# Designing a minibinder against a Colletotrichum hypersensitive response-inducing protein

The target is a hypersensitive response-inducing protein from Colletotrichum.

Target sequence: MKFISVLLTLGGIASAAAEPTKYQLVNFYAGSGPKSSFTTYSFDIGFIADDGTVTKPARCSHLSSSNWHDGYIVSTPPTPCTVDDAYYGFLFRRVQTPEPGYLLNLTDADGGVGSTFYPQSLVYRVQNNANPNDPDPFPNYALSDPEAREVERD

Starting minibinder: MSESFLKTKEGQKQFIKLLKIALEDDISDYKIFVKESAEILKESIEKLDEENAKEILSLQEKLEEKAKKQ

A model of the two together, with the target as the first chain:
């Protein structure tokens, strides 16, 4: 009797486990290094519970090419976090409201969505020339936020 | 460009959600965004689920119209 009850309880508990309510993002980077004509995007993502437990961890990355002229980081298309596994996905784009900066939207294959904002103040200029006497007609830019963020999952 | 996002029905649904978000927001570099999204679709469109394909093409068309007005 107790064994049957324990088995049913374990099955029921697993079946009734709460849906994740928050993403965790760590070590966000978007930008171009010296002399690069590519933009790279990377961050760590997972589901974080109230007790700090992280499940379904993944690394998101993307590589795109673009010309850089205006001191901004180019938006991405809808992008899977990895080329061979699309459990998580993201959209990174420049916005002017509520203030200048970048919106990162997150999705997952179980229907969740999230949104977080990176202000323009996180962007820094990357010098492209090694010789200070040469002009730098196409400076590169990068945004990084090493701190962890919790993002509401709706 | 041959991202695997569109290989599965679930990935296609995520792509749809992100296109809807992009359509409703004021993206500063809309023309670049729309061009890259169109290139992804060009390589995958014949492999998509029928219902998802109709929705993606409708959303992409609206995005292309919005980009022309920028």
């Amino acid at each position: 009797m107790k064994f049957i009850s324990v088995l049913l309880t374990l099955g029921g508990i697993a079946s009734a486990a709460a849906e994740p309510t928050k993403y965790q993002l760590v070590n966000f980077y978007a930008g171009s290094g010296p002399k690069s004509s590519f933009t790279t995007y990377s961050f760590d993502i997972g589901f974080i519970a109230d007790d700090g437990t992280v499940t379904k961890p993944a690394r998101c990355s993307h590589l795109s090419s673009s010309n850089w002229h205006d001191g901004y980081i180019v938006s991405t298309p809808p992008t899977p976090c990895t080329v061979d596994d699309a459990y998580y996905g993201f959209l990174f784009r420049r916005v002017q409201t509520p203030e200048p900066g970048y919106l990162l939207n997150l999705t997952d294959a179980d229907g969740g969505v999230g949104s977080t904002f990176y202000p323009q103040s996180l962007v820094y200029r990357v010098q492209n020339n090694a010789n200070p006497n040469d002009p730098d007609p196409f400076p590169n830019y990068a945004l990084s936020d090493p701190e962890a963020r919790e993002v509401e999952r709706d | 460009m041959s991202e695997s996002f569109l290989k599965t029905k679930e990935g296609q649904k995520q792509f749809i959600k992100l296109l809807k978000i992009a359509l409703e927001d004021d993206i500063s570099d809309y023309k670049i965004f729309v061009k890259e999204s169109a290139e992804i679709l060009k390589e995958s469109i014949e492999k998509l689920d029928e219902e998802n394909a109709k929705e993606i093409l409708s959303l992409q068309e609206k995005l292309e119209e919005k980009a022309k007005k920028q």

All structures and changes in binding described here are computed predictions, not laboratory measurements.

## 1. F5Y and I32V

Do the binder replacements F5Y and I32V damage predicted binding? They do; it suffers, and the starting sequence remains the working design.

F5, in the binder's first helix, rests against the target's P78, T79, P80, A86 and G89. Tyrosine keeps T79, P80 and A86 but loses the other two, perhaps because its hydroxyl fits poorly in this largely nonpolar patch. In the third helix, the smaller V32 touches the target's W68, where I32 touched V74. Either replacement could be responsible.

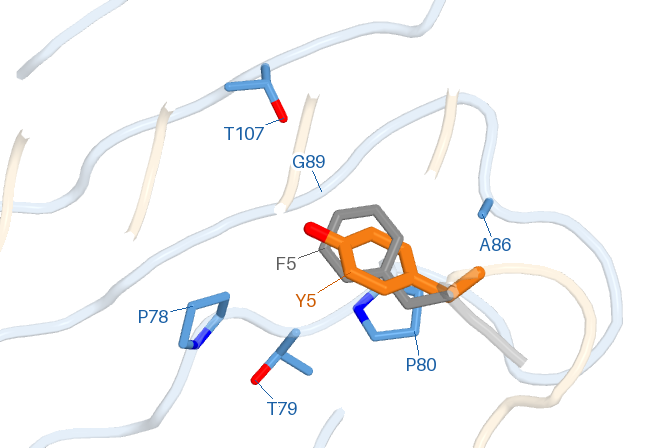
F5Y beside the target's P78, T79, P80, A86 and G89, with the old side chain gray, the new one orange and target residues blue. Throughout, dashed lines are the polar contacts of just the one model drawn; the description keeps to bonds found in a majority of the models.

## 2. S28D

Is the S28D mutant an improvement or a regression in predicted binding? An improvement, and it becomes the working design.

Position 28 lies in the loop between the binder's second and third helices. Serine leans on the target's R94, and their backbones share a hydrogen bond. Aspartate gives up that bond but forms a salt bridge with R94, and also touches and hydrogen-bonds to the target's Q96. Engaging both side chains probably accounts for the gain.

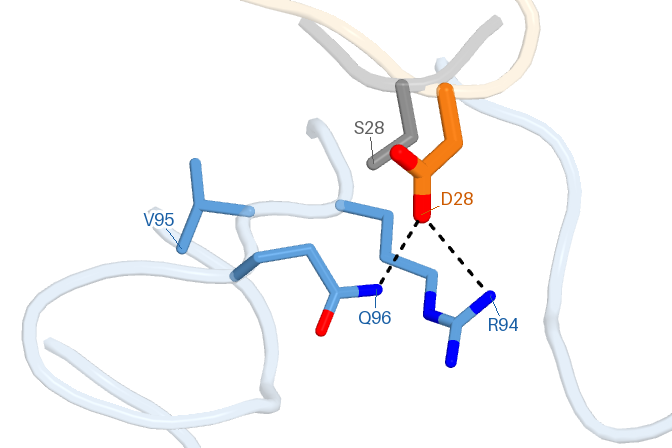
S28D with the target's R94, V95 and Q96.

## 3. E10K

Does E10K leave the target bound more firmly in the prediction? No, about as firmly, so the replacement is not kept.

E10, in the binder's second helix, only grazes the target's A109. Lysine settles against A109 and forms a salt bridge with the target's D110, while the binder's Q14 rearranges its hydrogen bonds to the target backbone. The new charge pair looks attractive, but an exposed salt bridge competes with water and may add little.

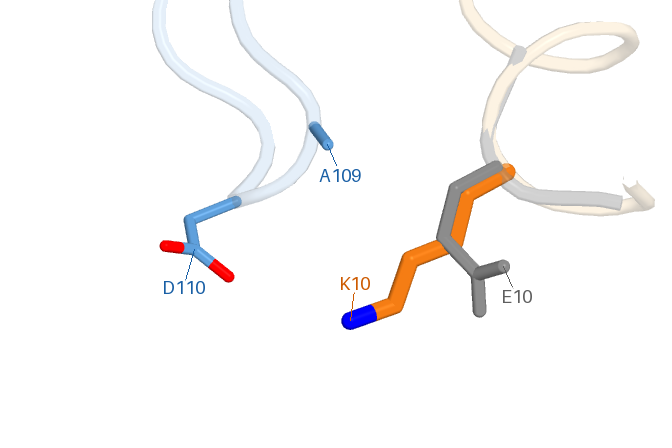
E10K with the target's A109 and D110.

## 4. I21T and D28Y

Do I21T and D28Y together harm predicted binding? They don't; it improves, and both enter the working design.

In the binder's second helix, threonine touches the target's N105 just as isoleucine did. Y28 loses aspartate's salt bridge and side-chain hydrogen bond, but lies against the target's R94 and Q96 and restores the backbone hydrogen bond with R94. An aromatic ring can cover the long stems of such polar side chains. Elsewhere, the binder's M1 gains contact with the target's H62, while the binder's D25 loses its salt bridge to the target's R93. This mutant alone cannot apportion the credit.

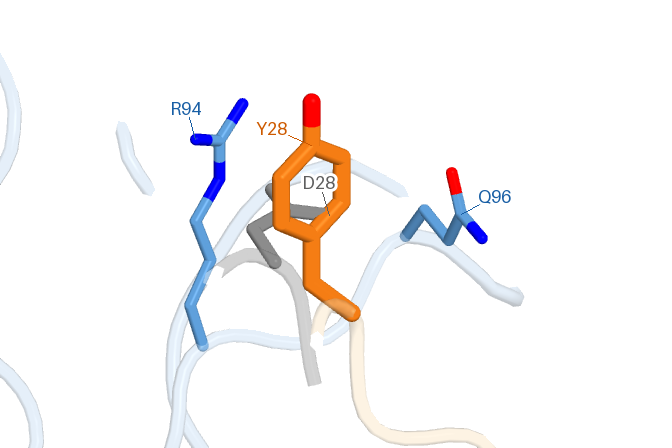
D28Y with the target's R94 and Q96.

## 5. K17E and D29N

Is the mutant carrying K17E and D29N a step forward or back? A large step back in predicted binding, and the binder sits differently on the target.

In the working design, K17 of the second helix lies against the target's G111 and V113, and D29 of the loop forms a salt bridge with the target's R93. E17 finds no lasting partner, and the neutral N29 merely brushes the target's S66. Losing both holds may be what shifts the binder, though their effects cannot be separated.

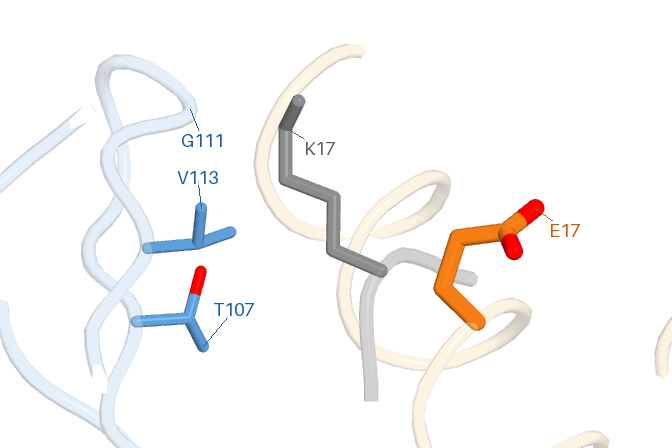
K17E with the target's T107, G111 and V113.

## 6. Y28D and Q60M

Is the target predicted to be held more firmly with Y28D and Q60M? No, less firmly, so Y28 and Q60 stay.

Position 60, in the binder's fourth helix, has no persistent contact with the target as either residue. D28 recovers its salt bridge to the target's R94 and its hydrogen bond to Q96, at the expense of the ring and the backbone bond to R94. Suspicion falls on position 28, although an indirect effect of M60 remains possible.

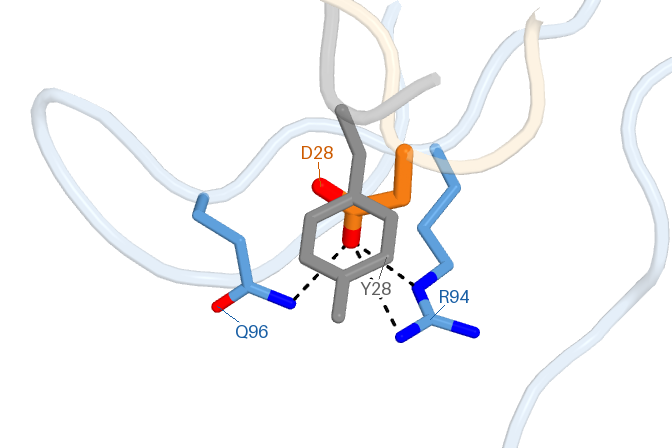
Y28D with the target's R94 and Q96.

## 7. K17P and Y28R

Do K17P and Y28R weaken predicted binding? They do, severely, and no reliable arrangement of the complex emerges.

There are therefore no new contacts to read, only chemistry. Proline lacks a backbone amide hydrogen and may disrupt the binder's second helix, where K17 touched the target's G111 and V113. Arginine at 28 would bring a positive charge near the target's R94. Either could be enough.

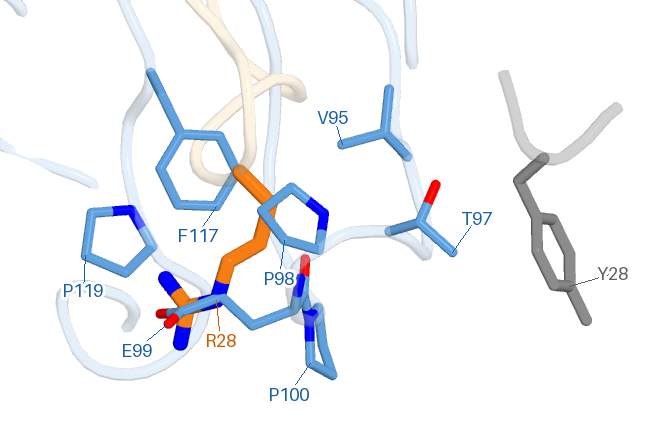
Y28R laid onto the earlier design's pose, with the target's V95, T97, P98, E99 and P100.

## 8. Y28D

Taken alone, is Y28D a gain or a loss against the working design? A large loss in predicted binding.

Aspartate again pairs with the target's R94 and hydrogen-bonds to Q96, while the backbone bond to R94 disappears. Farther away, the binder's M1 loses the target's H62, and the binder's Q14 loses the target's A86 and A109.

This mutant isolates position 28: with T21 present, tyrosine is strongly preferred. The backbone bond is unlikely to be the whole reason, since serine had it too and fell behind aspartate. Tyrosine may succeed by combining it with broad contact across both R94 and Q96. The contacts do not explain why the loss was smaller alongside Q60M.

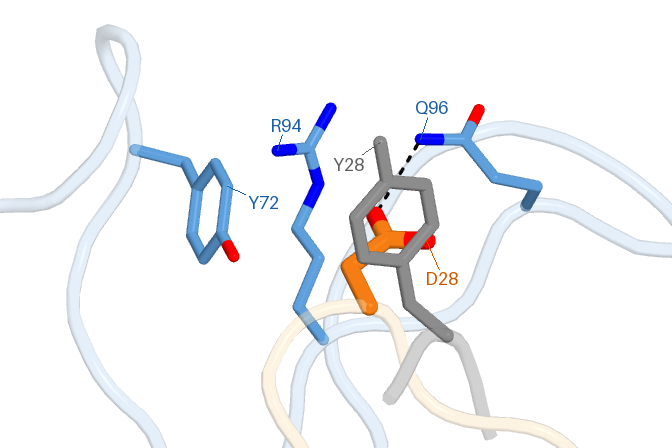
Y28D with the target's Y72, R94 and Q96.

## 9. S4W and E36Y

Do S4W and E36Y tighten the predicted hold on the target? No, they loosen it greatly.

S4, in the binder's first helix, only skims the target's P80, T82 and V83, whereas tryptophan rests on V83. In the third helix, E36 forms a salt bridge with the target's R93, which tyrosine trades for contact with the target's V74 and P77. The binder's D25 picks up a bridge to R93, yet the mutant is not rescued. The lost glutamate may matter, or the added bulk may seat the helices poorly.

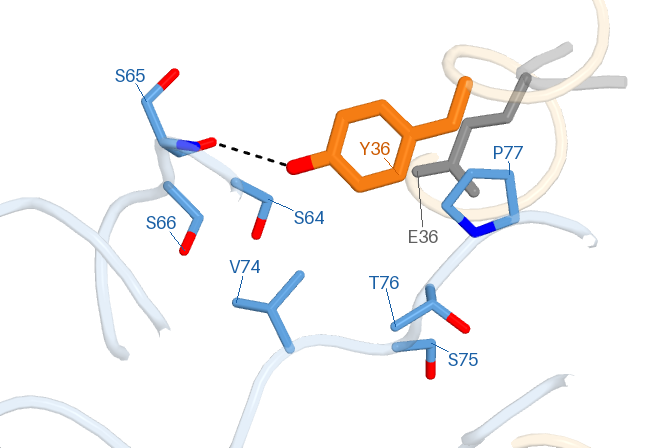
E36Y with the target's V74, S75, T76 and P77.

## 10. K31S and S37L

Is predicted binding damaged by K31S and S37L? It isn't; it improves, and both join the working design.

Both positions are in the binder's third helix, and neither touches the target consistently before or after, so contacts do not explain the gain. Leucine favors helices more than serine does and might steady the fold, but that is conjecture, and neither replacement is tried alone.

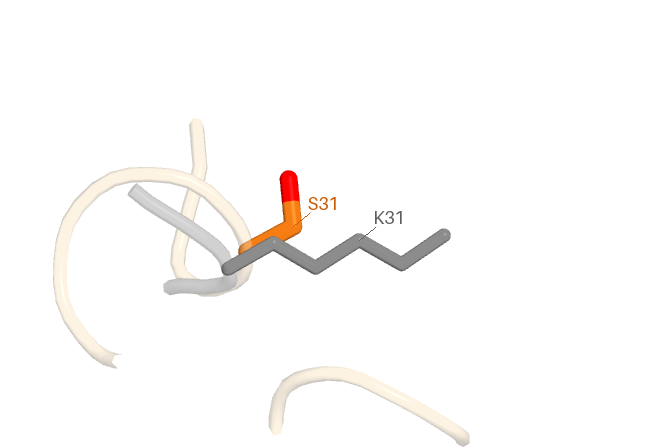
K31S, with no target residue close enough to be drawn.

## 11. Y28K

Is the Y28K mutant an advance or a setback in predicted binding? A setback, with the binder docked differently.

Lysine leaves tyrosine's partners, the target's R94 and Q96, to touch the target's W68 and form a salt bridge with D70. A positive side chain is plausibly unwelcome beside R94, which would also fit the mutant containing R28. The new salt bridge does not appear to make up for the abandoned site.

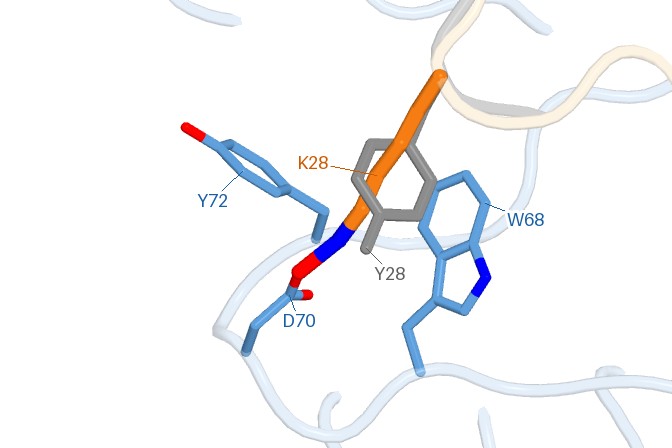
Y28K with the target's W68, D70 and Y72, the old binder laid onto the new pose.

## 12. S2T and F5Q

Would S2T and F5Q give a firmer predicted grip? No, a far weaker one, and the binder cannot be placed with confidence.

In the working design, S2 of the first helix hydrogen-bonds to the backbone of the target's P78, and F5 covers the patch around the target's P78, P80 and A86. Threonine retains a hydroxyl, whereas glutamine exchanges a nonpolar ring for a flexible polar chain. F5Q is thus the likelier cause, though it is not isolated.

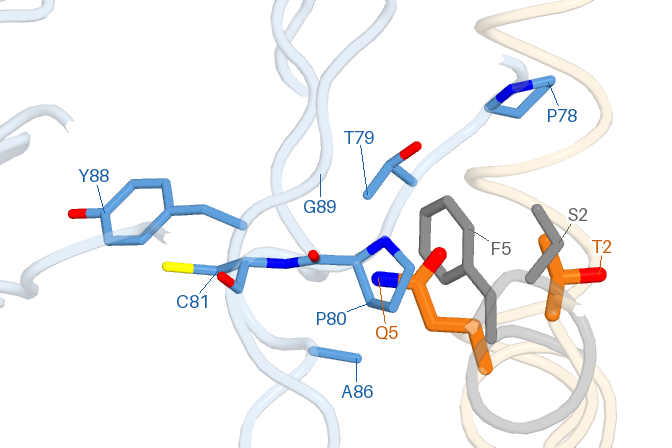
F5Q and S2T laid onto the earlier design's pose, with the target's P78, T79, P80, A86 and G89.

## 13. F33N

Does F33N hurt predicted binding? It does, and the binder shifts its position.

F33, in the binder's third helix, nestles against the target's P78, L91 and R93. Asparagine loses all three, instead touching the target's T76 and P77 and hydrogen-bonding to the backbone of S75. A small polar residue probably cannot stand in for a ring that spans the target's proline-rich loop and neighboring strand.

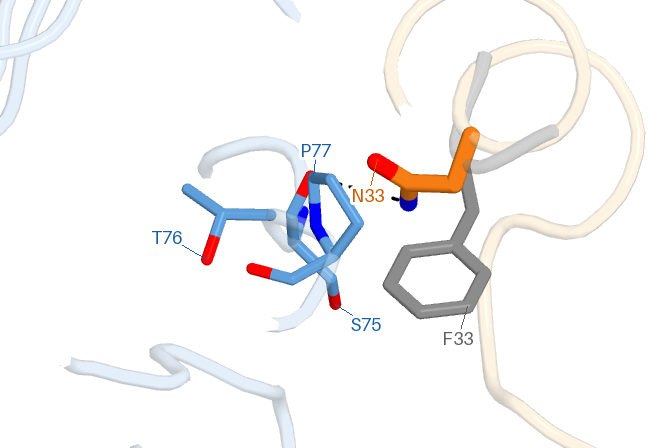
F33N with the target's S75, T76 and P77, the old binder laid onto the new pose.

## 14. F33Q

Is F33Q an improvement or a regression on the working design? A large regression in predicted binding.

Glutamine hydrogen-bonds to the backbone of the target's T76 but also lets go of the target's P78, L91 and R93. The binder's K17 and D25 lose some of their contacts too. Again, a hydrogen bond seems poor compensation for nonpolar packing.

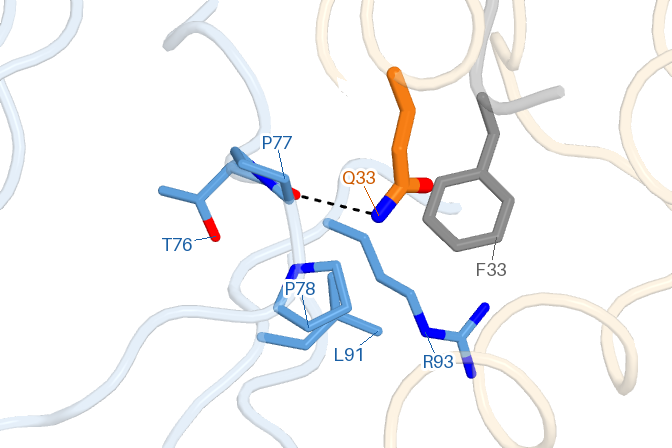
F33Q with the target's T76, P77, P78, L91 and R93.

## 15. F33Y

Does F33Y leave the target more firmly bound in the prediction? No, less firmly, and the binder's placement changes.

Tyrosine keeps the ring, yet it moves to the target's T76 and P77 and hydrogen-bonds to the T76 backbone. All three replacements at position 33 add a polar group, bond to the target's loop backbone and leave P78, L91 and R93. The site therefore seems to prefer a wholly nonpolar side chain.

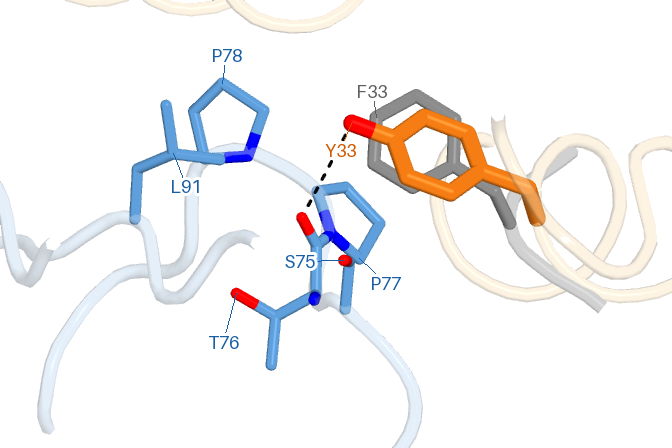
F33Y with the target's S75, T76, P77, P78 and L91, the old binder laid onto the new pose.

## 16. F5E and T21H

Do F5E and T21H impair predicted binding? They do, greatly, and no dependable pose is found.

Glutamate would put a charge on the largely nonpolar target patch that F5 covers. The bulkier histidine may disturb the fit of T21, which in the working design touches and hydrogen-bonds to the target's N105. Every mutant that loses F5 fares worse, which points to that position, but each also carries another replacement.

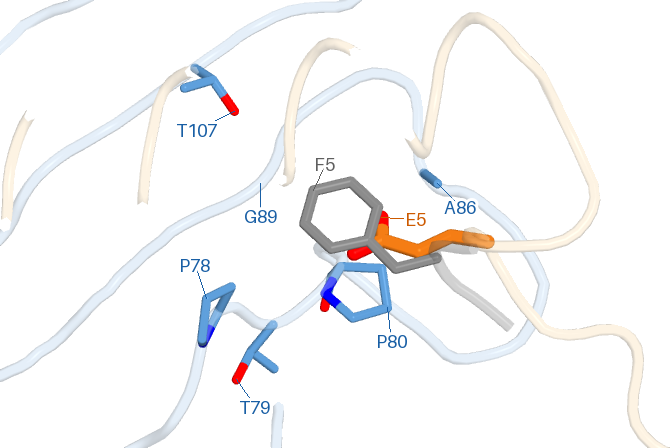
F5E laid onto the earlier design's pose, with the target's P78, T79, P80, A86 and G89.

## What this target wants from a binder

The best design is mutant 10, which differs from the start by I21T, S28Y, K31S and S37L. Its predicted binding is far better than the starting design's, and its interface is modelled with confidence.

Final sequence: MSESFLKTKEGQKQFIKLLKTALEDDIYDYSIFVKELAEILKESIEKLDEENAKEILSLQEKLEEKAKKQ

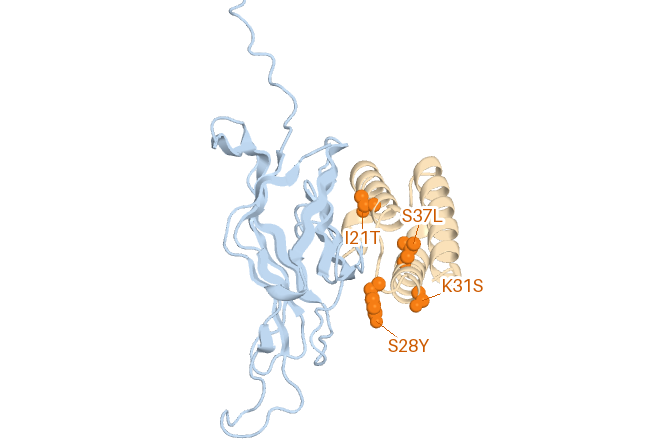
The whole final complex, with the target pale blue, the binder pale orange and the side chains that differ from the start as orange spheres.

The predictions favor nonpolar side chains around the target's P78 and L91. The binder's F5, F15, L18 and F33 all touch P78, and I40 meets the adjacent P77. Phenylalanine beats every alternative tried at 33, and appears preferable at 5 on less direct evidence.

In the binder's loop, they favor tyrosine at 28, lying across the target's R94 and Q96 with its backbone bonded to R94. Polar contacts complete the interface: the binder's Q14 reaches the target's T107, T21 and D25 reach N105, D26 reaches T97, and E36 pairs with R93. The binder's K17 rests on the target's G111 and V113. None of these contacts is tested alone, so keeping them is the cautious choice, as is keeping S31 with L37.

The predictions disfavor polar groups at binder positions 5 and 33, positive charge at 28 and, more tentatively, proline or glutamate at 17 and loss of the acids at 29 and 36. Above all, they discourage trading a well-seated aromatic ring for a new salt bridge or hydrogen bond.